Researcher: The target is Immunity protein 50 of a polymorphic toxin system, from the Rhizobium/Agrobacterium group: MVIDNFDDLPLAKCWEYRFVEELVVKRISPVGFLDIKMVLTKQVPASSERITVHFDQCVEFRPDRMFILSGLDLQIEPKRSAFFEEVRFRIFDRENDAFEFLCGGFIFEIANVP

The starting antibody Fv, with heavy (HC) and light (LC) chains each numbered sequentially, is: VH: EVKLEESGGGLVQPGGSMKLSCVASGFTFSERNMNWVRQSPEKGLEWVAEIKAKFNDYGTHYAESVKGRFTISRDDSKSSVYLQMNNLRPEDTGIYYCTRPQFLEKYYWGQGTLVTVSA VL: DIVLTQSPASLAVSLGQRATISCRASESVLHDIFQFFNWFQQKPGQPPKLLIYSGAYLSSGVPARFSGSGSGTDFSLNIHPMEEDDIAMYFCQQLYSSPKTFGGGTKLEIK

Modelled complex:
């Protein structure tokens, strides 16, 4: 199942997936735009239940120490930028302020690991 | 390939009106902000107006020199942006470019349409 | 409004030599790590063409003899070695705030 718009966001049930198993930050332009991938699990050690989210056209990525490992409350909210016309969303951790960034879009991929 | 094609320029007397059109292709038009920029020997390149994409509620912004006289509009179903120019003055004379600005590398210009405001 | 002061207004350079064009902004055009600043080239009878974006990055298809440098308020366009194809008008532009103003232009010629 693929979720790529704000109205369908509750179908991802992000609140159930609190633990980061994998974080990938990839530079996609000379100026420093990023793609960010997170693989989230319901528990540690990891379960078969995972959710993967891809964020595209990311800017202003601000991680805070290793708090990303402390469990998170992933939030996605609509956001306009005075500087970047492609920016549509603000992404942040409400639990511990582990990170904050802006992005153009997101794609959740929901699949069980056998 | 991105293409921007302006039309509607010509000769007009002071106080007159004119409507410029720009047809765009090669990108998802409804997702992009569009601008008009003009050029004259006296003032060089001068930004004139902007209309934002659908995501930004089609917000408009104008240079102070044209505010109240010019109206930018768009029709996403026709991939077109327009500039209605009223109460034209000699200082509005110039080549008018339709542009698709972007912070990244993909900043595009049309070929321009000449507007001459002369008695 | 952010004023861009471009200098010189006219420049003549011998083939193979270095041309340097300066542009100063009345306010910083830096947001986060990003310089909201472009250079354009305009040949007679043509619209402007993007050369340099974000202060330093070459647009696709622009030869490596062009380079941009600077940060915040002070920016430079460098052409080395100068070639006949580089005879044109050059404009700087800021994208930091509306109105998205341009510099006055620099006419570049062969000496």
């Amino acid at each position: 199942m693929v979720i790529d718009n704000f109205d369908d966001l509750p179908l991802a049930k992000c609140w159930e997936y609190r633990f980061v198993e994998e974080l990938v930050v990839k530079r996609i332009s000379p100026v420093g735009f990023l793609d960010i991938k997170m693989v989230l699990t319901k528990q540690v050690p990891a379960s078969s239940e995972r959710i993967t989210v891809h964020f595209d056209q990311c800017v202003e990525f601000r991680p805070d120490r290793m708090f990303i490992l402390s469990g998170l409350d992933l939030q996605i909210e609509p956001k306009r930028s005075a500087f970047f016309e492609e920016v549509r969303f603000r992404i942040f951790d409400r639990e511990n302020d582990a990170f904050e960034f802006l992005c153009g879009g997101f794609i959740f991929e929901i699949a069980n690991v056998p | 390939e991105v293409k921007l094609e302006e039309s509607g320029g010509g000769l007009v007397q002071p106080g007159g009106s004119m409507k410029l059109s720009c047809v765009a292709s090669g990108f998802t038009f409804s997702e992009r902000n569009m601008n008009w920029v003009r050029q004259s020997p006296e003032k060089g390149l001068e930004w004139v107006a902007e209309i934002k994409a659908k995501f930004n509620d089609y917000g408009t912004h104008y240079a102070e020199s044209v505010k109240g006289r010019f109206t930018i509009s768009r029709d996403d179903s026709k991939s077109s942006v327009y500039l209605q120019m009223n109460n034209l003055r000699p200082e509005d004379t110039g080549i008018y470019y339709c542009t698709r600005p972007q912070f990244l590398e993909k900043y595009y210009w049309g070929q321009g349409t000449l507007v001459t405001v002369s008695a | 409004d952010i004023v861009l002061t471009q200098s010189p207004a006219s420049l003549a350079v011998s083939l193979g030599q270095r041309a340097t064009i300066s542009c100063r902004a009345s306010e910083s055009v830096l947001h986060d790590i990003f310089q909201f600043f472009n250079w354009f080239q305009q040949k007679p009878g043509q619209p402007p063409k993007l050369l340099i974006y974000s202060g330093a990055y070459l647009s696709s298809g622009v030869p490596a003899r062009f380079s941009g440098s600077g940060s915040g308020t002070d920016f430079s366009l460098n052409i080395h070695p100068m070639e006949e194809d580089d005879i044109a008008m050059y404009f700087c532009q800021q994208l930091y705030s509306s109105p998205k103003t341009f510099g006055g232009g620099t006419k570049l010629e062969i000496k």

Where do they meet?

Modeller: Mainly at target loops spanning Ser29 to Phe33, Gln57 to Glu60 and Lys79 to Val87, plus strand residue Arg88. The structures are predictions, and every binding effect is computed from them rather than measured.

Researcher: Does LC Asp32Glu + Phe34Met + Phe36Val + Tyr53Asn damage the interface?

Modeller: Yes, predicted binding suffers greatly, with no reliable placement. In CDR-L1, Asp32 pairs with target Arg62, while Phe34 and Phe36 cover a hydrophobic patch including target Phe84. Framework Tyr53 meets target Val31. Losing three rings probably strips away packing, though no swap can be singled out.

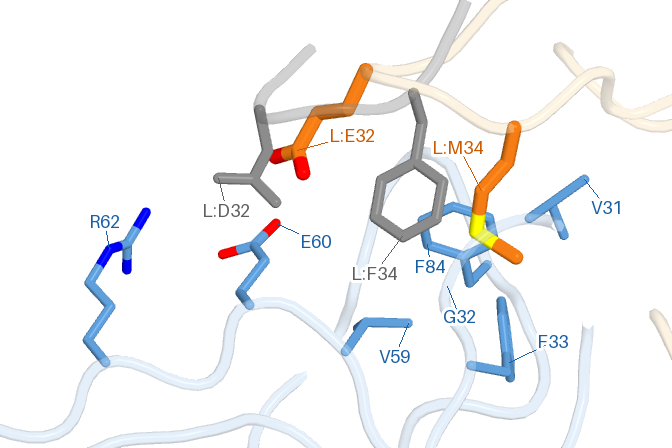
LC Phe34Met + Asp32Glu near target Phe33, Arg62 and Phe84, with old side chains gray, new ones orange and target residues blue. Throughout, dashed lines are the polar contacts of just the one model drawn; the discussion ignores those that don't recur across predictions.

Researcher: True or false: HC Arg32Leu + LC Phe36Leu + Tyr53Phe + Ser54Asp is predicted to bind less tightly than the incumbent, our best design so far.

Modeller: True, and its position is uncertain. CDR-H1 loses its salt bridges to target Glu85 and Glu86, and CDR-L2 gains a charge where Ser54 meets the nonpolar target Val31. Either could hurt, as could the ring changes.

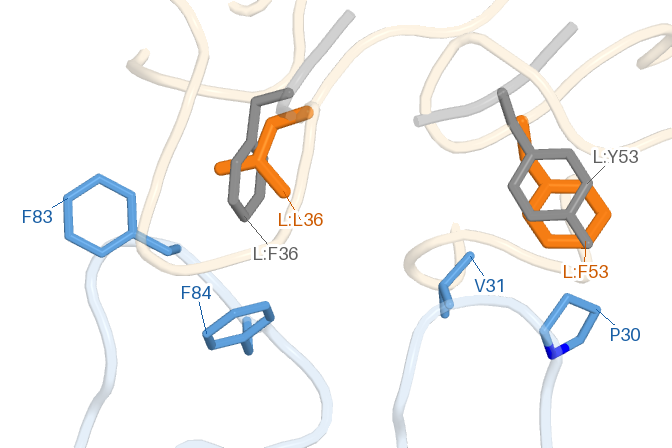
LC Phe36Leu + Tyr53Phe beside target Val31, Phe83 and Phe84.

Researcher: Does LC His31Ile make a weaker binder?

Modeller: Yes, far weaker in the prediction, with no settled pose. This CDR-L1 histidine hydrogen-bonds to target Glu60 and rests against Phe83 and Phe84. Isoleucine offers neither a polar group nor a flat ring, which may explain the loss.

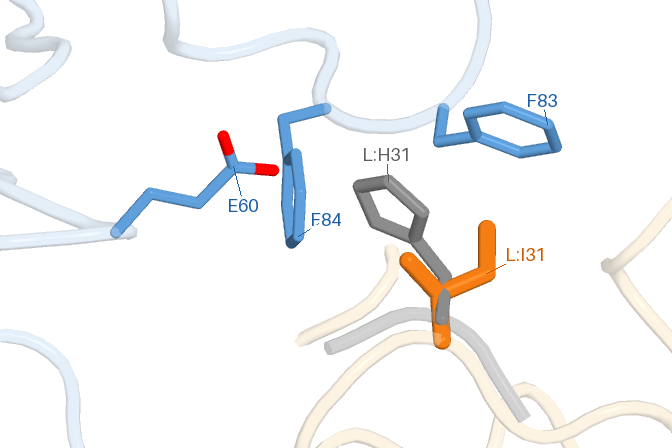
LC His31Ile beside target Glu60, Phe83 and Phe84.

Researcher: Is HC Arg32Glu + Asn56Ile + LC Phe34Ser + Tyr57Glu harmful?

Modeller: Yes, modelled binding drops sharply, and no dependable complex emerges. HC Glu32 would face two target glutamates, while LC loses the rings at 34 and 57 that flank target Val31. Repulsion and lost packing are both plausible. HC Asn56, in CDR-H2, only grazes target Arg80 beforehand.

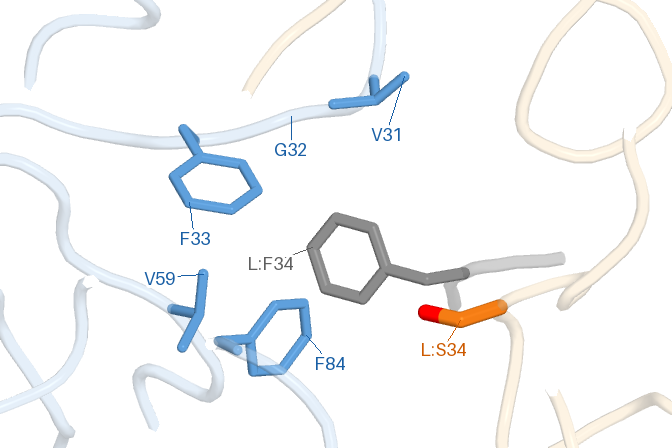
LC Phe34Ser, laid onto the earlier design's pose, near target Val31, Phe33, Val59 and Phe84.

Researcher: True or false: HC Leu104Pro lowers predicted affinity.

Modeller: False; it is roughly equal. In CDR-H3, proline keeps leucine's contact with target Phe33 and adds Val31. However, HC Phe103 leaves Val31 and HC Gln102 loses its hydrogen bond to target Glu86, so the changes may cancel.

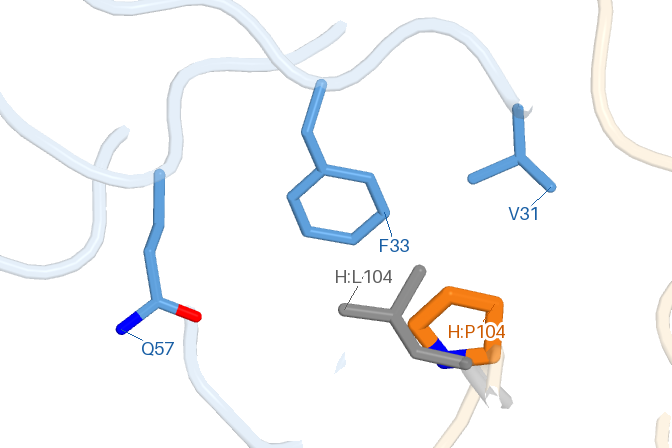
HC Leu104Pro near target Val31, Phe33 and Gln57.

Researcher: Does HC Arg32Lys weaken the binder?

Modeller: Not weaker, just equivalent as modelled. Lysine stays positive but only brushes target Glu85, forming neither of arginine's salt bridges. Those bridges therefore seem dispensable.

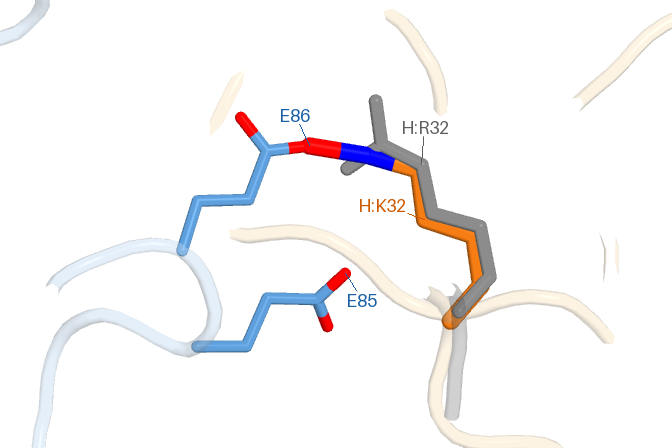
HC Arg32Lys beside target Glu85 and Glu86.

Researcher: Would HC Leu104Gln damage the interface?

Modeller: No, it is predicted to benefit binding and becomes the incumbent. Glutamine retains target Phe33, reaches Val31 and hydrogen-bonds to Ser29, although HC Arg32 lets go of target Glu86. Proline also reaches Val31 without a gain, so the polar tip may be the difference.

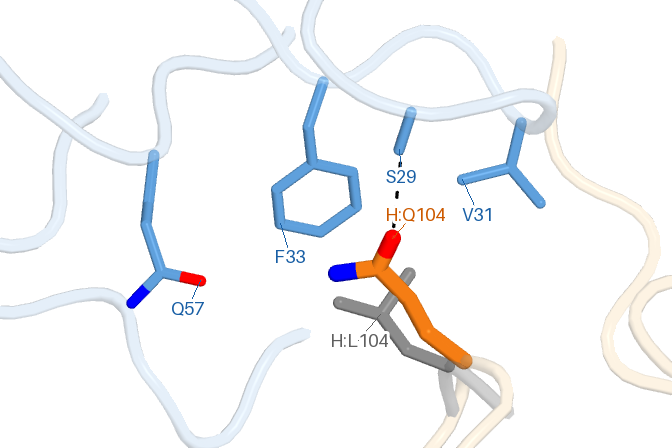
HC Leu104Gln among target Ser29, Val31 and Phe33.

Researcher: True or false: adding HC Pro101Leu loosens predicted binding.

Modeller: True. Either residue at this CDR-H3 position just skims target Glu85, and HC Gln102 and Gln104 even gain contacts with target Glu85 and Glu86, respectively. The contacts don't explain the decline; perhaps proline's rigidity shapes the loop.

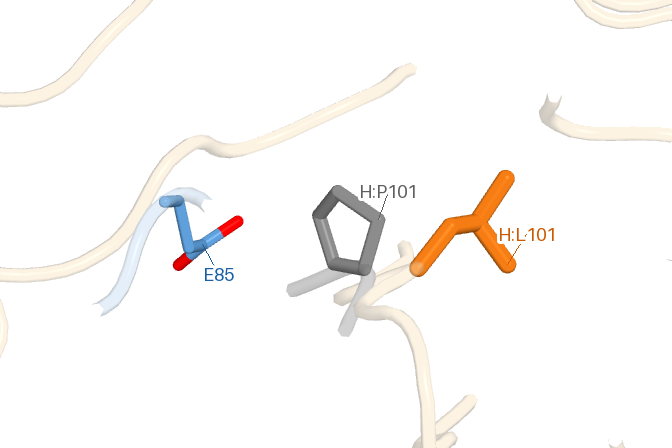
HC Pro101Leu near target Glu85.

Researcher: Is the LC Tyr57Val variant weaker?

Modeller: Its expected affinity is about the same, so the incumbent stays. This CDR-L2 tyrosine lies against target Pro30 and Val31 and hydrogen-bonds to the Pro30 backbone. Valine keeps only the Pro30 packing, which apparently suffices.

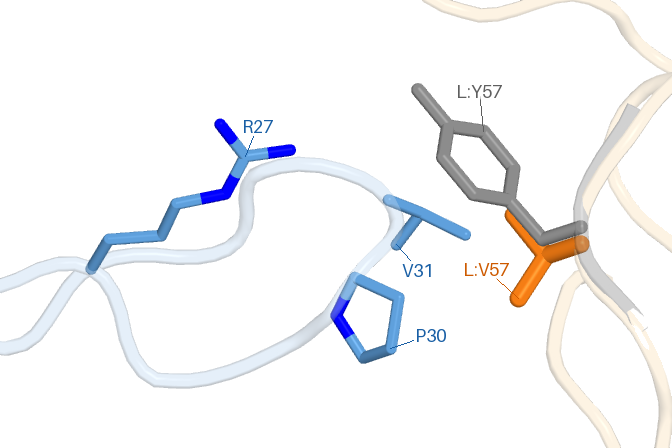
LC Tyr57Val beside target Pro30 and Val31.

Researcher: Does HC Asn56Tyr + Gln102Asp + Lys106Ser + LC Tyr57Val harm the interface?

Modeller: No, predicted binding improves, and all four carry forward. HC Tyr56 lies along target Arg80 and hydrogen-bonds to the Phe84 backbone, a reach asparagine lacks. In CDR-H3, Asp102 trades a hydrogen bond to target Glu86 for a nearby like charge, position 106 makes no lasting contact either way, and Gln104 loses its bond to target Ser29. LC Val57 again touches target Pro30. Tyr56 is a plausible source of the gain, but this step doesn't isolate it.

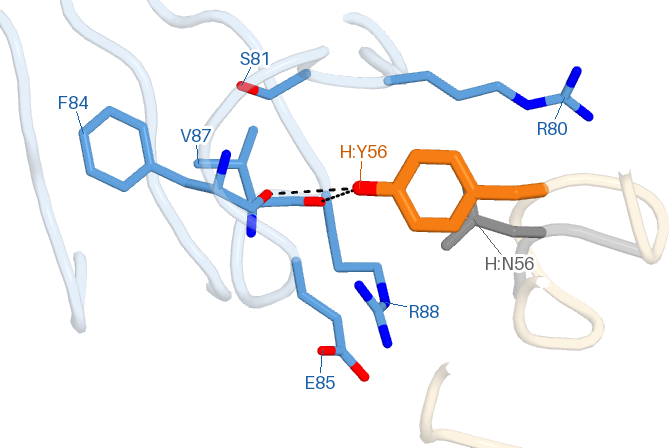
HC Asn56Tyr near target Arg80, Ser81 and Phe84.

Researcher: True or false: HC Asn33Leu is expected to bind less tightly than this incumbent.

Modeller: False; it is predicted to bind more tightly and takes over. This CDR-H1 position keeps a backbone hydrogen bond to target Glu85 but loses its packing there. HC Tyr56 gains a bond to the target Ser81 backbone, so the benefit may be indirect.

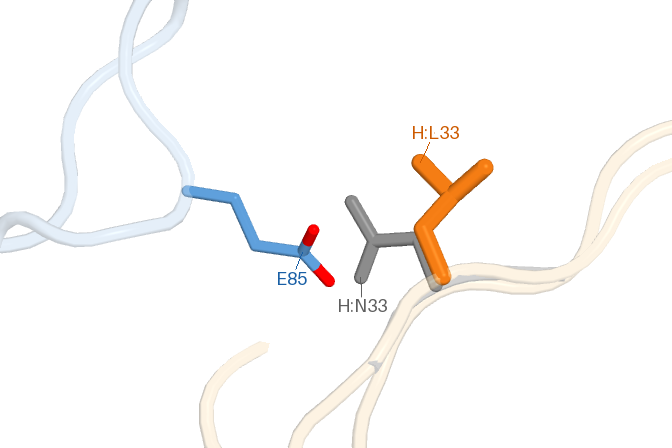
HC Asn33Leu beside target Glu85.

Researcher: Does LC Ser54Val give a weaker binder?

Modeller: Yes, weaker by prediction. Both residues touch target Val31, so the contacts offer no explanation. A branched side chain may fit less comfortably than small, polar serine.

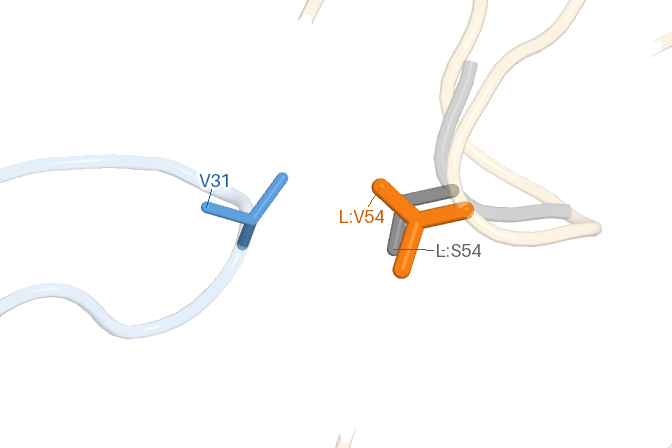
LC Ser54Val against target Val31.

Researcher: Does LC Phe34Val hurt?

Modeller: Yes, computed binding suffers. The ring spans target Val31, Gly32, Phe33, Val59 and Phe84, whereas valine reaches only Phe84. Being hydrophobic seems insufficient without the size to bridge these loops.

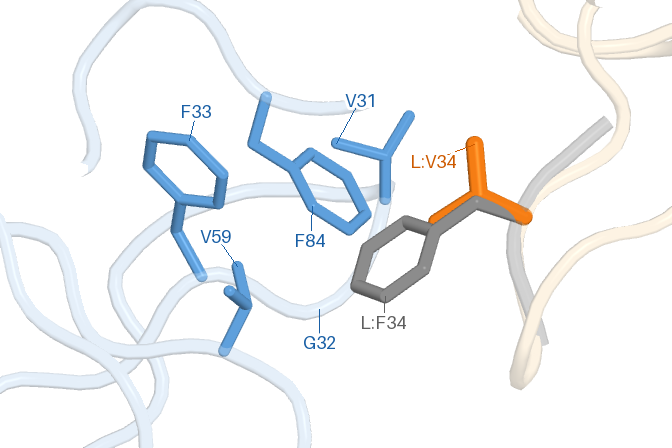
LC Phe34Val among target Val31, Gly32, Phe33, Val59 and Phe84.

Researcher: True or false: HC Phe55Tyr + LC His31Lys + Phe34Leu + Tyr96Pro reduces modelled affinity.

Modeller: True, by a wide margin, and the binder cannot be placed with confidence. In the incumbent, Phe55 of CDR-H2 sits against target Lys79, Arg80 and Arg88, and Tyr96 of CDR-L3 against target Phe83. LC His31 and Phe34 are suspects, since replacing either alone hurts in earlier steps, but the blame can't be divided.

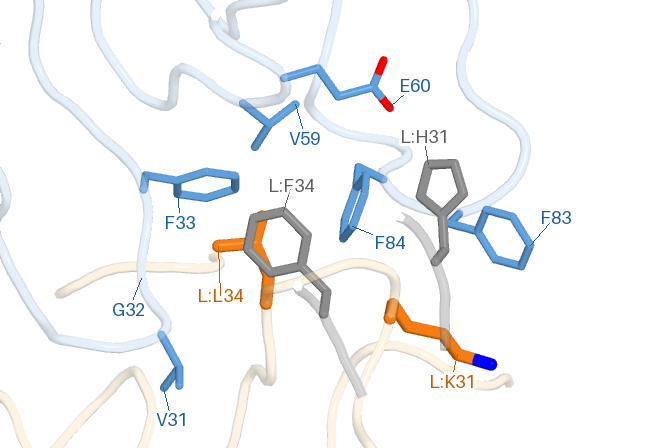
LC Phe34Leu + His31Lys near target Phe33, Glu60, Phe83 and Phe84.

Researcher: Is the binder weaker with LC Phe36Met?

Modeller: No, it is predicted to be equivalent, and the incumbent stays. Methionine preserves the contacts with target Phe83 and Phe84, suggesting a long, flexible nonpolar chain can stand in for this ring.

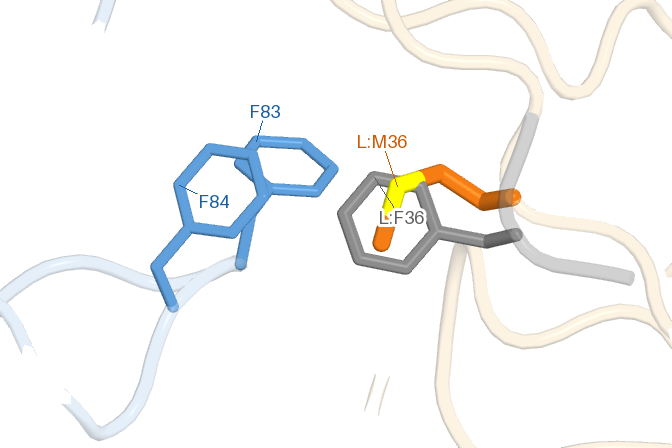
LC Phe36Met against target Phe83 and Phe84.

Researcher: Which design is best overall?

Modeller: The one carrying HC Asn33Leu + Asn56Tyr + Gln102Asp + Leu104Gln + Lys106Ser + LC Tyr57Val. Its predicted binding is far better than the start's, with moderate confidence in the interface, and HC Gln104 again bonds to target Ser29.

Its sequence is: VH: EVKLEESGGGLVQPGGSMKLSCVASGFTFSERLMNWVRQSPEKGLEWVAEIKAKFYDYGTHYAESVKGRFTISRDDSKSSVYLQMNNLRPEDTGIYYCTRPDFQESYYWGQGTLVTVSA VL: DIVLTQSPASLAVSLGQRATISCRASESVLHDIFQFFNWFQQKPGQPPKLLIYSGAVLSSGVPARFSGSGSGTDFSLNIHPMEEDDIAMYFCQQLYSSPKTFGGGTKLEIK

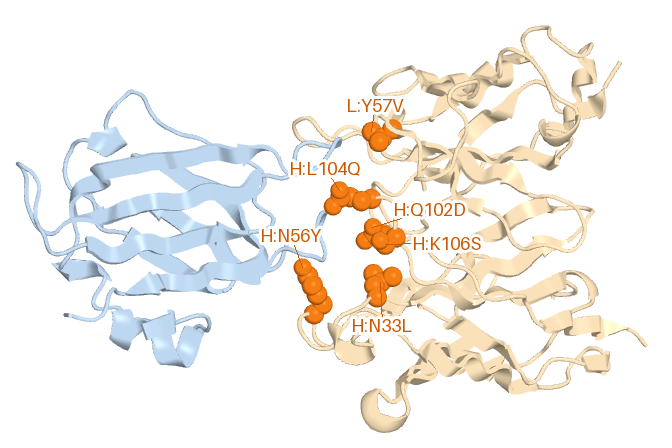
The whole final complex, target pale blue and binder pale orange, with side chains that differ from the start as orange spheres.

Researcher: What does this target want from a binder?

Modeller: The predictions favor broad coverage of target Val31, Phe33, Phe83 and Phe84. That means a large ring at LC 34, phenylalanine or methionine at LC 36, and histidine at LC 31, which also bonds to target Glu60. HC Phe103 and LC Tyr96 share that patch, though neither is tested alone.

Around it, they favor glutamine at HC 104 near target Ser29, leucine at HC 33 and, less certainly, tyrosine at HC 56, joining HC Phe55 and Asp57 around target Arg80. HC 32 tolerates lysine, and LC 57 valine.

They disfavor shrinking LC Phe34, making LC His31 aliphatic, putting valine at LC 54 or leucine at HC 101, and replacing several LC rings at once.